# Reshaping a nanobody's interface with toxin YoeB

The target was toxin YoeB: MKITFVPNGWEDYVYWQTTDRKILKKINQLIDDITRDDPFTGIGKPEPLRHHLSGAWSRRINDEHRLVYLVSDDNLVILSARYHYDP

The starting nanobody, numbered sequentially along its chain, was: QVQLQESGGGLVQPGSSLRLSCAASGFTSGEILDAWVRQAPGKGPEWVSSILVENGRTWYATSVKGRFSISRDNPSKTLYLQMNSLRPEDSAVYYCARLILPRGGPPFEYRGQGTQVTVSS

Predicted structure:
């Protein structure tokens, strides 16, 4: 599976490289799990982002942060890796 | 405030085409992913298609792939859905949605009021 970071997703990823290596390690584990088998089941409680409005999905990094992603045509697109969508 | 207005729906026969539009008004800076979602009576919402704002890359639900085409006019921020070879099962209210990632904050999603598409012989 190809992995694509949009600028915001890359910015968040780089932010964690210098701020908290444990969070970066969790993000890497989530990406590995997404790309290994079924992108929509696995660790981090995968769920559609807010009532399926955009086709994006999220997984929990921790209580405060989510990995937001889209999967299509064997491509994983990382949209965000910081903060979470709050209803 | 941000408002989204869909248009272009109507009553058509099977095999027809329609082009939906979604205009945005208000502040819409920080858009990352735009989408079409549809909802038929008595059913939950169904994702139809998305487009990545930065590079125009597109994704489609299996049920519409090859028949529908999403596009965006970046200067006007207008979102389009070209629907070809329409079937009765495509009948629904179609909503546009915009995913916004504000700098330093959580993402927001906005949805329009919807436009009715009815495909009937």
């Amino acid at each position: 599976m190809k992995i694509t970071f949009v600028p915001n997703g890359w910015e968040d990823y780089v932010y964690w490289q210098t701020t908290d290596r444990k969070i970066l390690k969790k993000i890497n584990q989530l990406i590995d799990d997404i790309t290994r088998d079924d992108p929509f089941t696995g660790i981090g409680k995968p769920e559609p982002l807010r009532h399926h409005l955009s086709g994006a999905w999220s997984r929990r990094i921790n209580d405060e942060h989510r990995l937001v992603y889209l999967v299509s045509d064997d491509n994983l697109v990382i949209l965000s890796a910081r903060y979470h969508y709050d209803p | 405030q941000v408002q989204l207005q869909e248009s272009g729906g109507g009553l058509v026969q099977p095999g027809s085409s329609l082009r939906l539009s979604c205009a945005a008004s208000g502040f819409t800076s920080g858009e990352i992913l735009d989408a079409w979602v549809r909802q038929a009576p008595g059913k939950g919402p169904e994702w139809v298609s998305s487009i990545l704002v930065e590079n125009g890359r597109t994704w489609y639900a299996t049920s519409v792939k090859g028949r529908f085409s999403i596009s965006r006019d970046n200067p006007s921020k207008t979102l389009y859905l070209q629907m070809n070879s329409l079937r009765p099962e495509d009948s629904a209210v179609y909503y546009c949605a915009r995913l916004i990632l504000p700098r330093g904050g959580p993402p927001f999603e906005y949805r329009g009021q919807g436009t009715q598409v009815t495909v009937s012989s």

All structures and binding effects described here were computed, and none was measured.

## CDR2 and CDR3 against the target's strands

The first candidate changed binder Arg57 to Glu and Leu101 to Phe, and was predicted to bind more tightly. In CDR2, Arg57 had only grazed target Thr4 and Asn75, whereas Glu57 hydrogen-bonded to Ser72 and Asn75, both suitable donors for a carboxylate. In CDR3, Leu101 had rested against target Asn8 and Ser80, while the larger Phe101 met Val68, Leu79 and Ser80. Either polar pairing or added hydrophobic contact could have helped. Both substitutions entered the baseline, the best design so far.

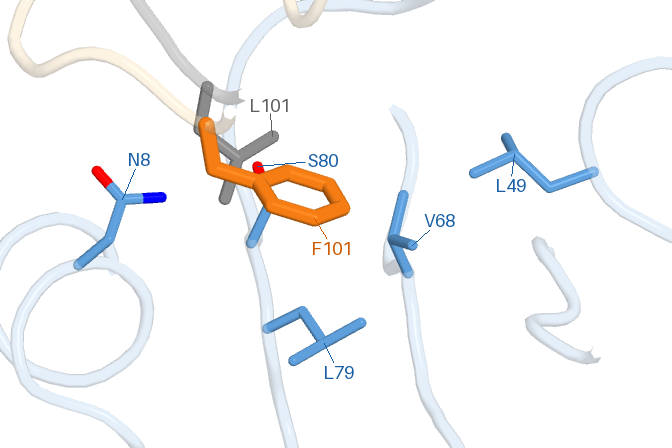
Binder Leu101 to Phe is shown with the old side chain gray, the new one orange, and target residues including Asn8, Val68, Leu79 and Ser80 blue. Only one of the repeated predictions is pictured each time, with dashes for its possible hydrogen bonds; some don't hold up in repeat predictions, and the text doesn't count them.

## The patch around target Val6 and Pro7

Changing binder Glu31 to Trp in CDR1 and Glu54 to Leu in CDR2 improved predicted binding. Glu31 had touched target Val6, Pro7 and Asn8, with a hydrogen bond to the Asn8 backbone, yet Trp31 found no lasting partner. Position 54 traded target Pro7 for a faint contact with Thr4, and binder Ile32 gained target Val6. These contacts did not explain the improvement. Both substitutions were carried forward.

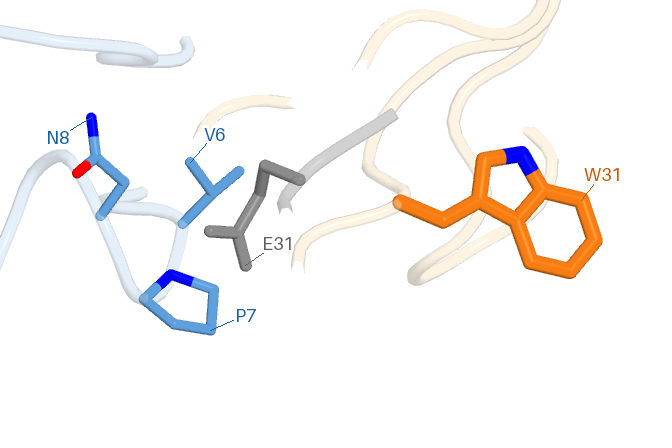
Binder Glu31 to Trp is shown beside target Val6, Pro7 and Asn8.

## CDR3 between the target's helix and loops

A candidate combining binder Ala35 to Leu, Pro102 to Tyr, Arg103 to Lys and Gly104 to Val ranked far worse and was discarded. Lys103 kept the positive charge but lost the salt bridge to target Glu11. Val104 lost the backbone hydrogen bond to target Tyr83, perhaps because a branched residue could not adopt glycine's conformation. The binder's framework also lost contacts with target Leu53.

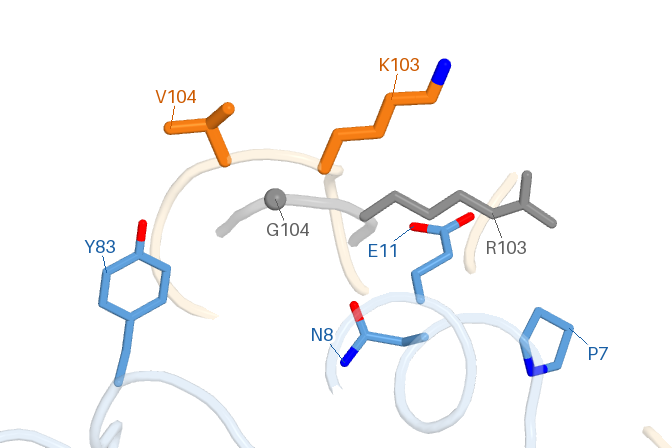
Binder Arg103 to Lys and Gly104 to Val are shown with target Pro7, Asn8, Glu11 and Tyr83.

Returning binder Trp31 to Glu, along with Gly105 to Ala, Pro107 to Leu and Phe108 to Lys, was predicted to strengthen binding. Pro107 had engaged only target His52. Leu107 gave up a backbone hydrogen bond there but lay against both His52 and Tyr85, plausibly covering their rings better. Glu31 met target Val6, and binder Gly104 gained a backbone hydrogen bond to target Asn8, although binder Arg103 lost its salt bridge. Ala105 and Lys108 made little or no contact. All four substitutions joined the baseline.

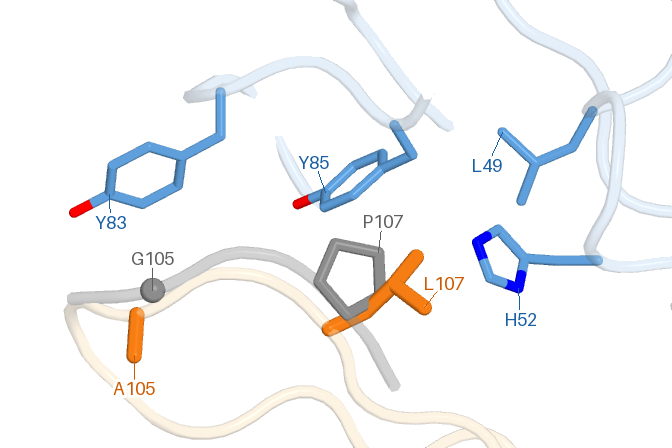
Binder Pro107 to Leu and Gly105 to Ala are shown with target Leu49, His52, Tyr83 and Tyr85.

## The target's Leu70 strand and His52 loop

Predicted binding was greatly reduced by binder Trp59 to Val with Pro106 to Tyr. The broad CDR2 tryptophan had covered target Leu70, Ser72 and Val77 and hydrogen-bonded to the Val71 backbone. Valine, smaller and without a side-chain donor, lost Val77 and that bond. Tyr106 kept target Tyr83 but exchanged Tyr85 for His84 and Asp86. The baseline stayed.

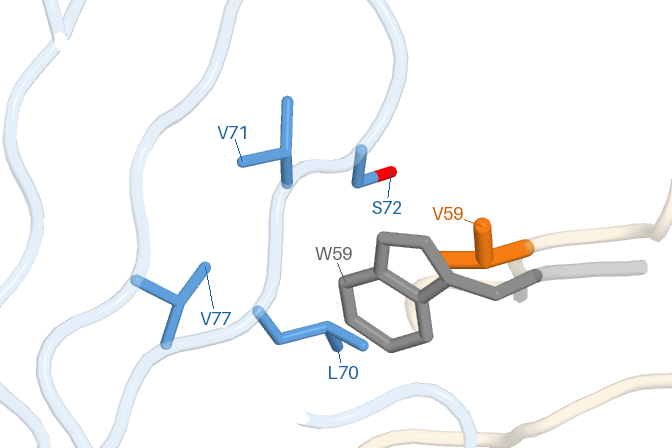
Binder Trp59 to Val is shown against target Leu70, Val71, Ser72 and Val77.

With binder Ser50 to Gln, Asn55 to Gly, Gly104 to Ala and Glu109 to Arg, the next candidate was predicted to bind far more weakly. The target's Ser54 backbone lost its hydrogen bonds from binder positions 47 and 50, as the longer Gln50 bonded to target Gly55 instead. Arg109 still touched target His52 but no longer hydrogen-bonded to it, and Ala104 lost the bond to target Asn8. These polar losses probably added up, and nothing was kept.

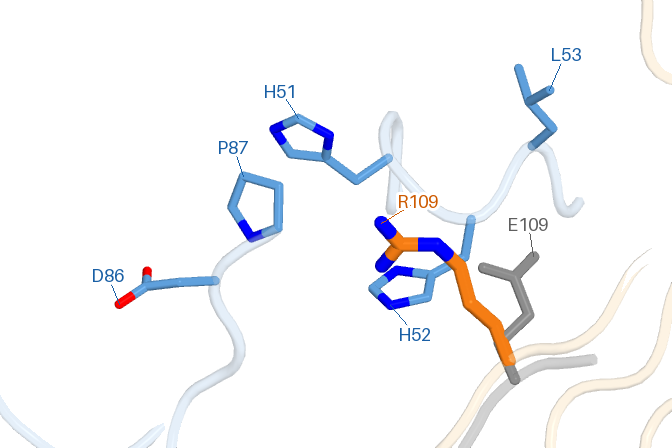
Binder Glu109 to Arg is shown near target His51, His52, Leu53, Asp86 and Pro87.

Changing binder Phe101 to Leu and Leu107 to Ile was predicted to weaken binding sharply. In the baseline, Phe101 touched target Asn8, Leu79 and Ser80, but leucine retained only Asn8. Ile107 left target His52 and Tyr85 for Val68. Both rejected substitutions preserved hydrophobicity, suggesting that shape mattered too.

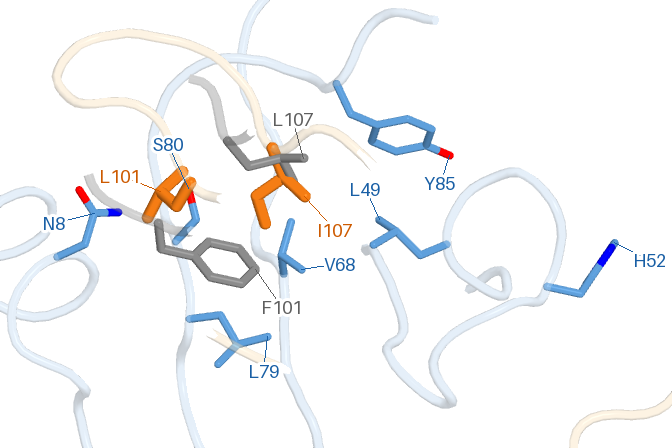
Binder Leu107 to Ile and Phe101 to Leu are shown with target Asn8, His52, Val68, Leu79, Ser80 and Tyr85.

The pairing of binder Leu99 to Trp and Pro106 to Leu ranked far worse than the baseline. Leu99 had sat against target His52 and Ser54, while the bulkier tryptophan met Arg50, Leu53 and Ser54. Binder Glu109 also lost target His52, and Leu106 lost target Tyr85. The added bulk may have unsettled CDR3, and the pair was dropped.

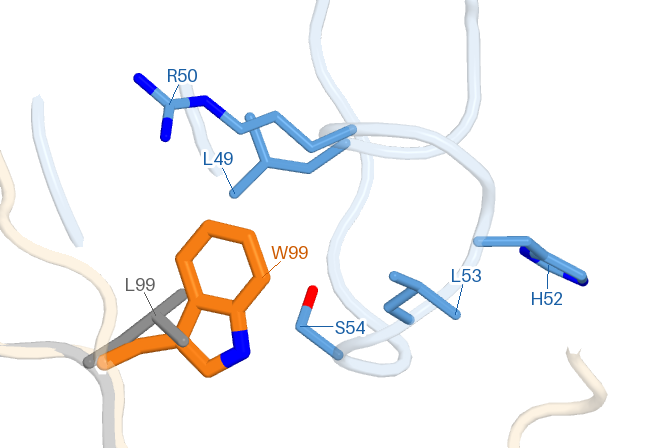
Binder Leu99 to Trp is shown beside target Leu49, Arg50, His52, Leu53 and Ser54.

## Polar contacts and aromatic surfaces

Binder Glu57 to Asp, Leu99 to Glu, Pro102 to Ala and Arg103 to His together reduced predicted binding. Asp57, one carbon shorter, apparently could not maintain the hydrogen bonds to target Ser72 and Asn75, and binder Gly104 lost its backbone bonds. Glu99 formed a new hydrogen bond to target Ser54, and His103 bonded to target Asn8 and Asp12, but these gains seemed insufficient. The baseline was retained.

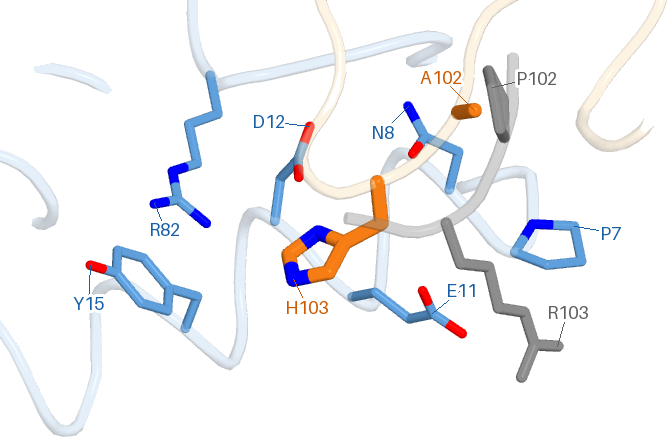
Binder Arg103 to His and Pro102 to Ala are shown with target residues including Asn8, Glu11 and Asp12.

A candidate carrying binder Glu57 to His and Leu107 to Ala was predicted to bind much more weakly and was set aside. His57 merely brushed target Asn75, without glutamate's hydrogen bonds. Ala107 lost target His52 and scarcely reached Tyr85, consistent with a methyl group being too small to span those rings.

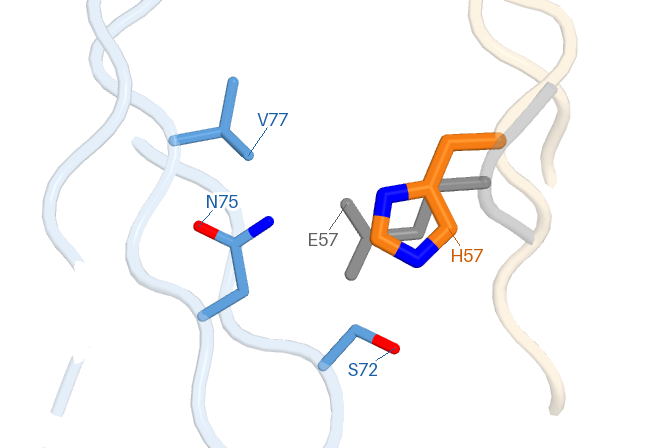
Binder Glu57 to His is shown with target Ser72, Asn75 and Val77.

Changing binder Leu54 to Met, Asn55 to Asp, Glu57 to Ile and Leu107 to Phe greatly reduced predicted binding. Position 54 moved from target Val6 to Pro7, and Asp55 had no stable partner. Phe107 kept target His52 and Tyr85 and added Leu49, so the clearer loss lay at nonpolar Ile57, which could not replace the hydrogen bonds to target Ser72 and Asn75. None was adopted.

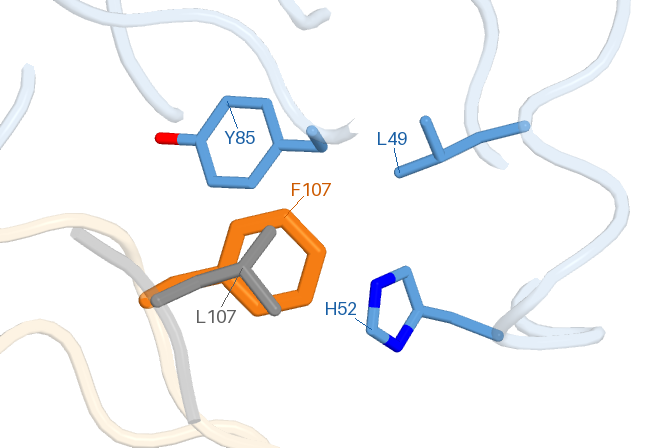
Binder Leu107 to Phe is shown among target Leu49, His52 and Tyr85.

## The surface around target Asn8, Leu79 and Ser80

The combination of binder Leu54 to Glu, Phe101 to Leu, Ala105 to Gly and Glu109 to Asp ranked far worse and was rejected. Leu101 lost target Leu79 and Ser80, and the shorter Asp109 bonded to target Tyr85 instead of His52. The nanobody also shifted on the target, losing framework contacts with target Leu53.

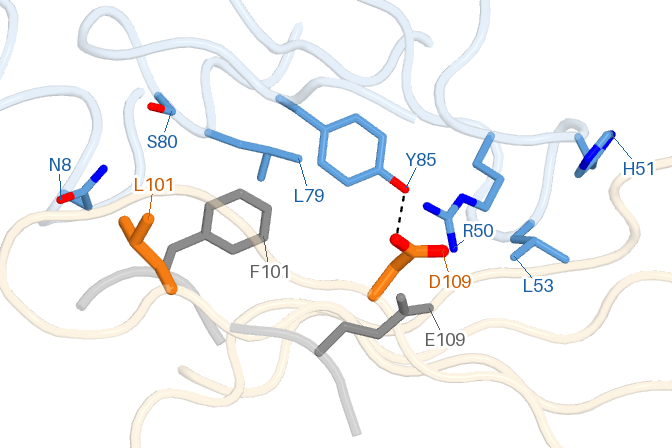
Binder Glu109 to Asp and Phe101 to Leu are shown with target residues including Asn8, Leu79, Ser80 and Tyr85.

Binder Leu54 to Asp with Phe101 to Met was predicted to weaken binding greatly. Asp54 touched target Pro7 in place of Val6, and Met101 held only target Asn8. A flexible chain seemed a poor replacement for the flat ring, although the new charge at 54 may also have contributed. Neither was kept.

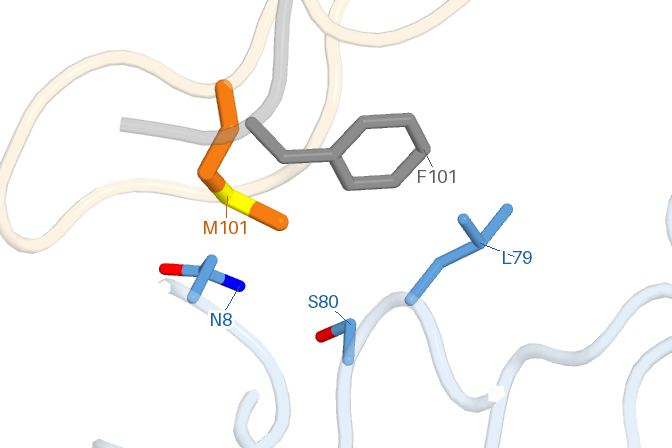
Binder Phe101 to Met is shown with target Asn8, Leu79 and Ser80.

Predicted binding was also much reduced when binder Phe101 to Leu accompanied only Ala105 to Gly. Position 101 again lost target Leu79 and Ser80, position 105 lost its light touch on target Tyr83, and the binder moved. Removing the ring was the likelier cause, though glycine could have loosened the loop. The baseline stood.

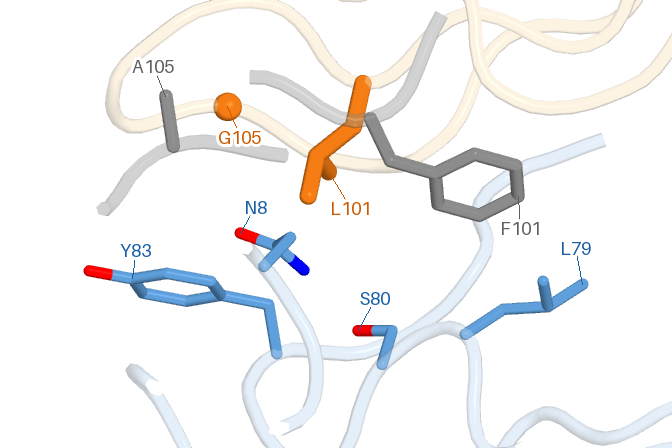
Binder Phe101 to Leu and Ala105 to Gly are shown with target Asn8, Leu79, Ser80 and Tyr83.

A candidate with binder Leu54 to Phe, Phe101 to Trp, Gly104 to Phe and Ala105 to Trp ranked far worse and was discarded. Phe54 added target Pro7, and Trp101 hydrogen-bonded to target Asn8 but lost Leu79 and Ser80. Phe104 lost glycine's backbone bonds, and Trp105 hardly reached the target. The binder settled differently, suggesting that CDR3 could not accommodate so much bulk.

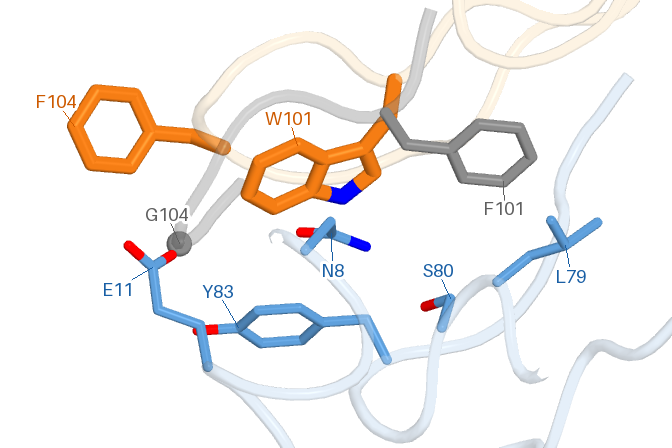
Binder Phe101 to Trp and Gly104 to Phe are shown with target Asn8, Glu11, Leu79, Ser80 and Tyr83.

## The target's tyrosine pair and strand face

Changing binder Pro102 to Thr and Pro106 to Val was predicted to weaken binding. Position 102 stayed at the fringe of target Asn8. Pro106 had nestled against target Tyr83 and Tyr85, whereas valine only skimmed Tyr85. Proline's rigid ring may have both fitted the tyrosines and shaped the loop. Both prolines were retained.

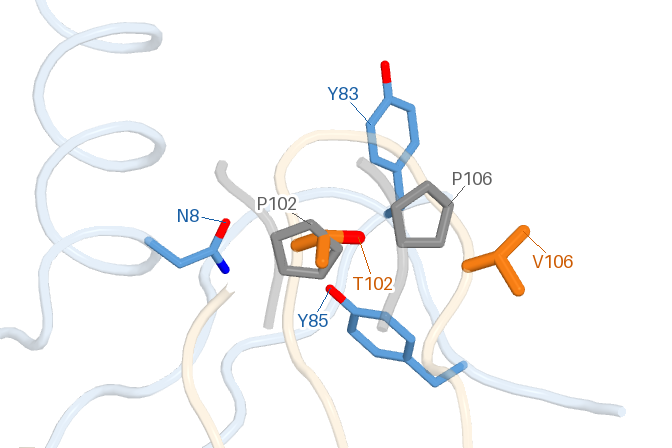
Binder Pro106 to Val and Pro102 to Thr are shown with target Asn8, Tyr83 and Tyr85.

Binder Trp59 to Asn with Pro106 to Ile ranked far worse and was not adopted. The candidate could not be placed reliably on the target, so its contacts were unknown. Losing tryptophan's broad cover of target Leu70, Ser72 and Val77 was one plausible cause.

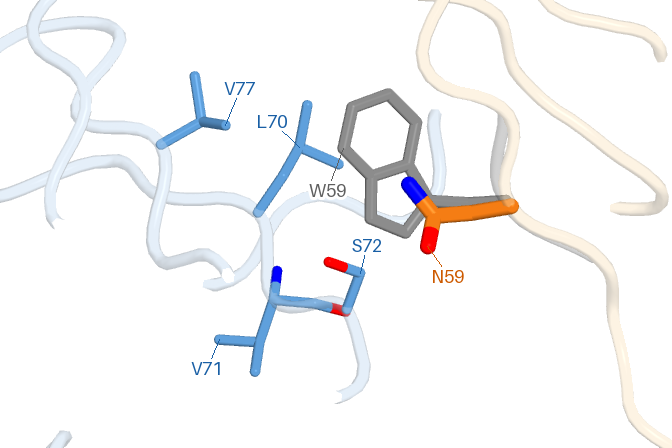
Binder Trp59 to Asn is shown overlaid on the baseline's pose, beside target Leu70, Val71, Ser72 and Val77.

## The interface as a whole

The fourth candidate was the best overall, with a confidently modelled interface, and was predicted to bind far more tightly than the start. Its net substitutions were Glu54 to Leu, Arg57 to Glu, Leu101 to Phe, Gly105 to Ala, Pro107 to Leu and Phe108 to Lys.

Its sequence was: QVQLQESGGGLVQPGSSLRLSCAASGFTSGEILDAWVRQAPGKGPEWVSSILVLNGETWYATSVKGRFSISRDNPSKTLYLQMNSLRPEDSAVYYCARLIFPRGAPLKEYRGQGTQVTVSS

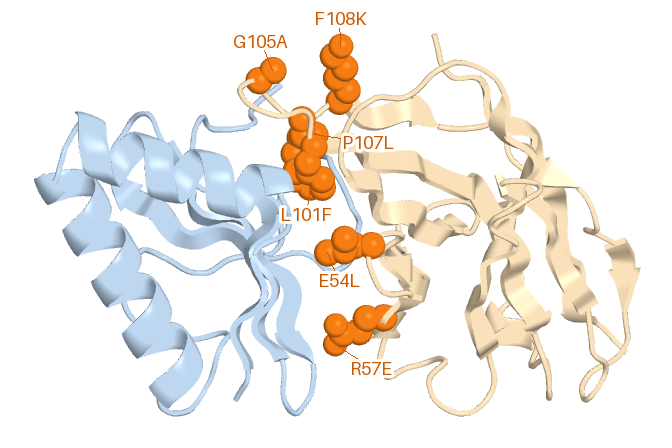
The final complex is shown with the target pale blue, the binder pale orange and side chains that differ from the start as orange spheres.

Because substitutions always came in groups, preferences at single positions remained inferences. In the binder's CDR2, the predictions favored a large aromatic at 59, with tryptophan covering target Leu70 and Val77, and a long hydrogen-bond acceptor at 57, with glutamate reaching target Ser72 and Asn75. The binder's small Ser50 and framework Trp47 held the target's Ser54 backbone, while nonpolar framework residues met target Leu53.

In CDR3, they favored a phenyl ring at 101 against target Leu79 and Ser80, glycine at 104 for backbone hydrogen bonds, and proline at 106 against the target's tyrosines. Around target His52, they favored binder leucines at 99 and 107 and glutamate at 109. They disfavored candidates that shrank Trp59, shortened either glutamate, added a side chain at 104, or exchanged Phe101, Pro106 or Leu107 for other hydrophobic shapes, even when new contacts appeared elsewhere.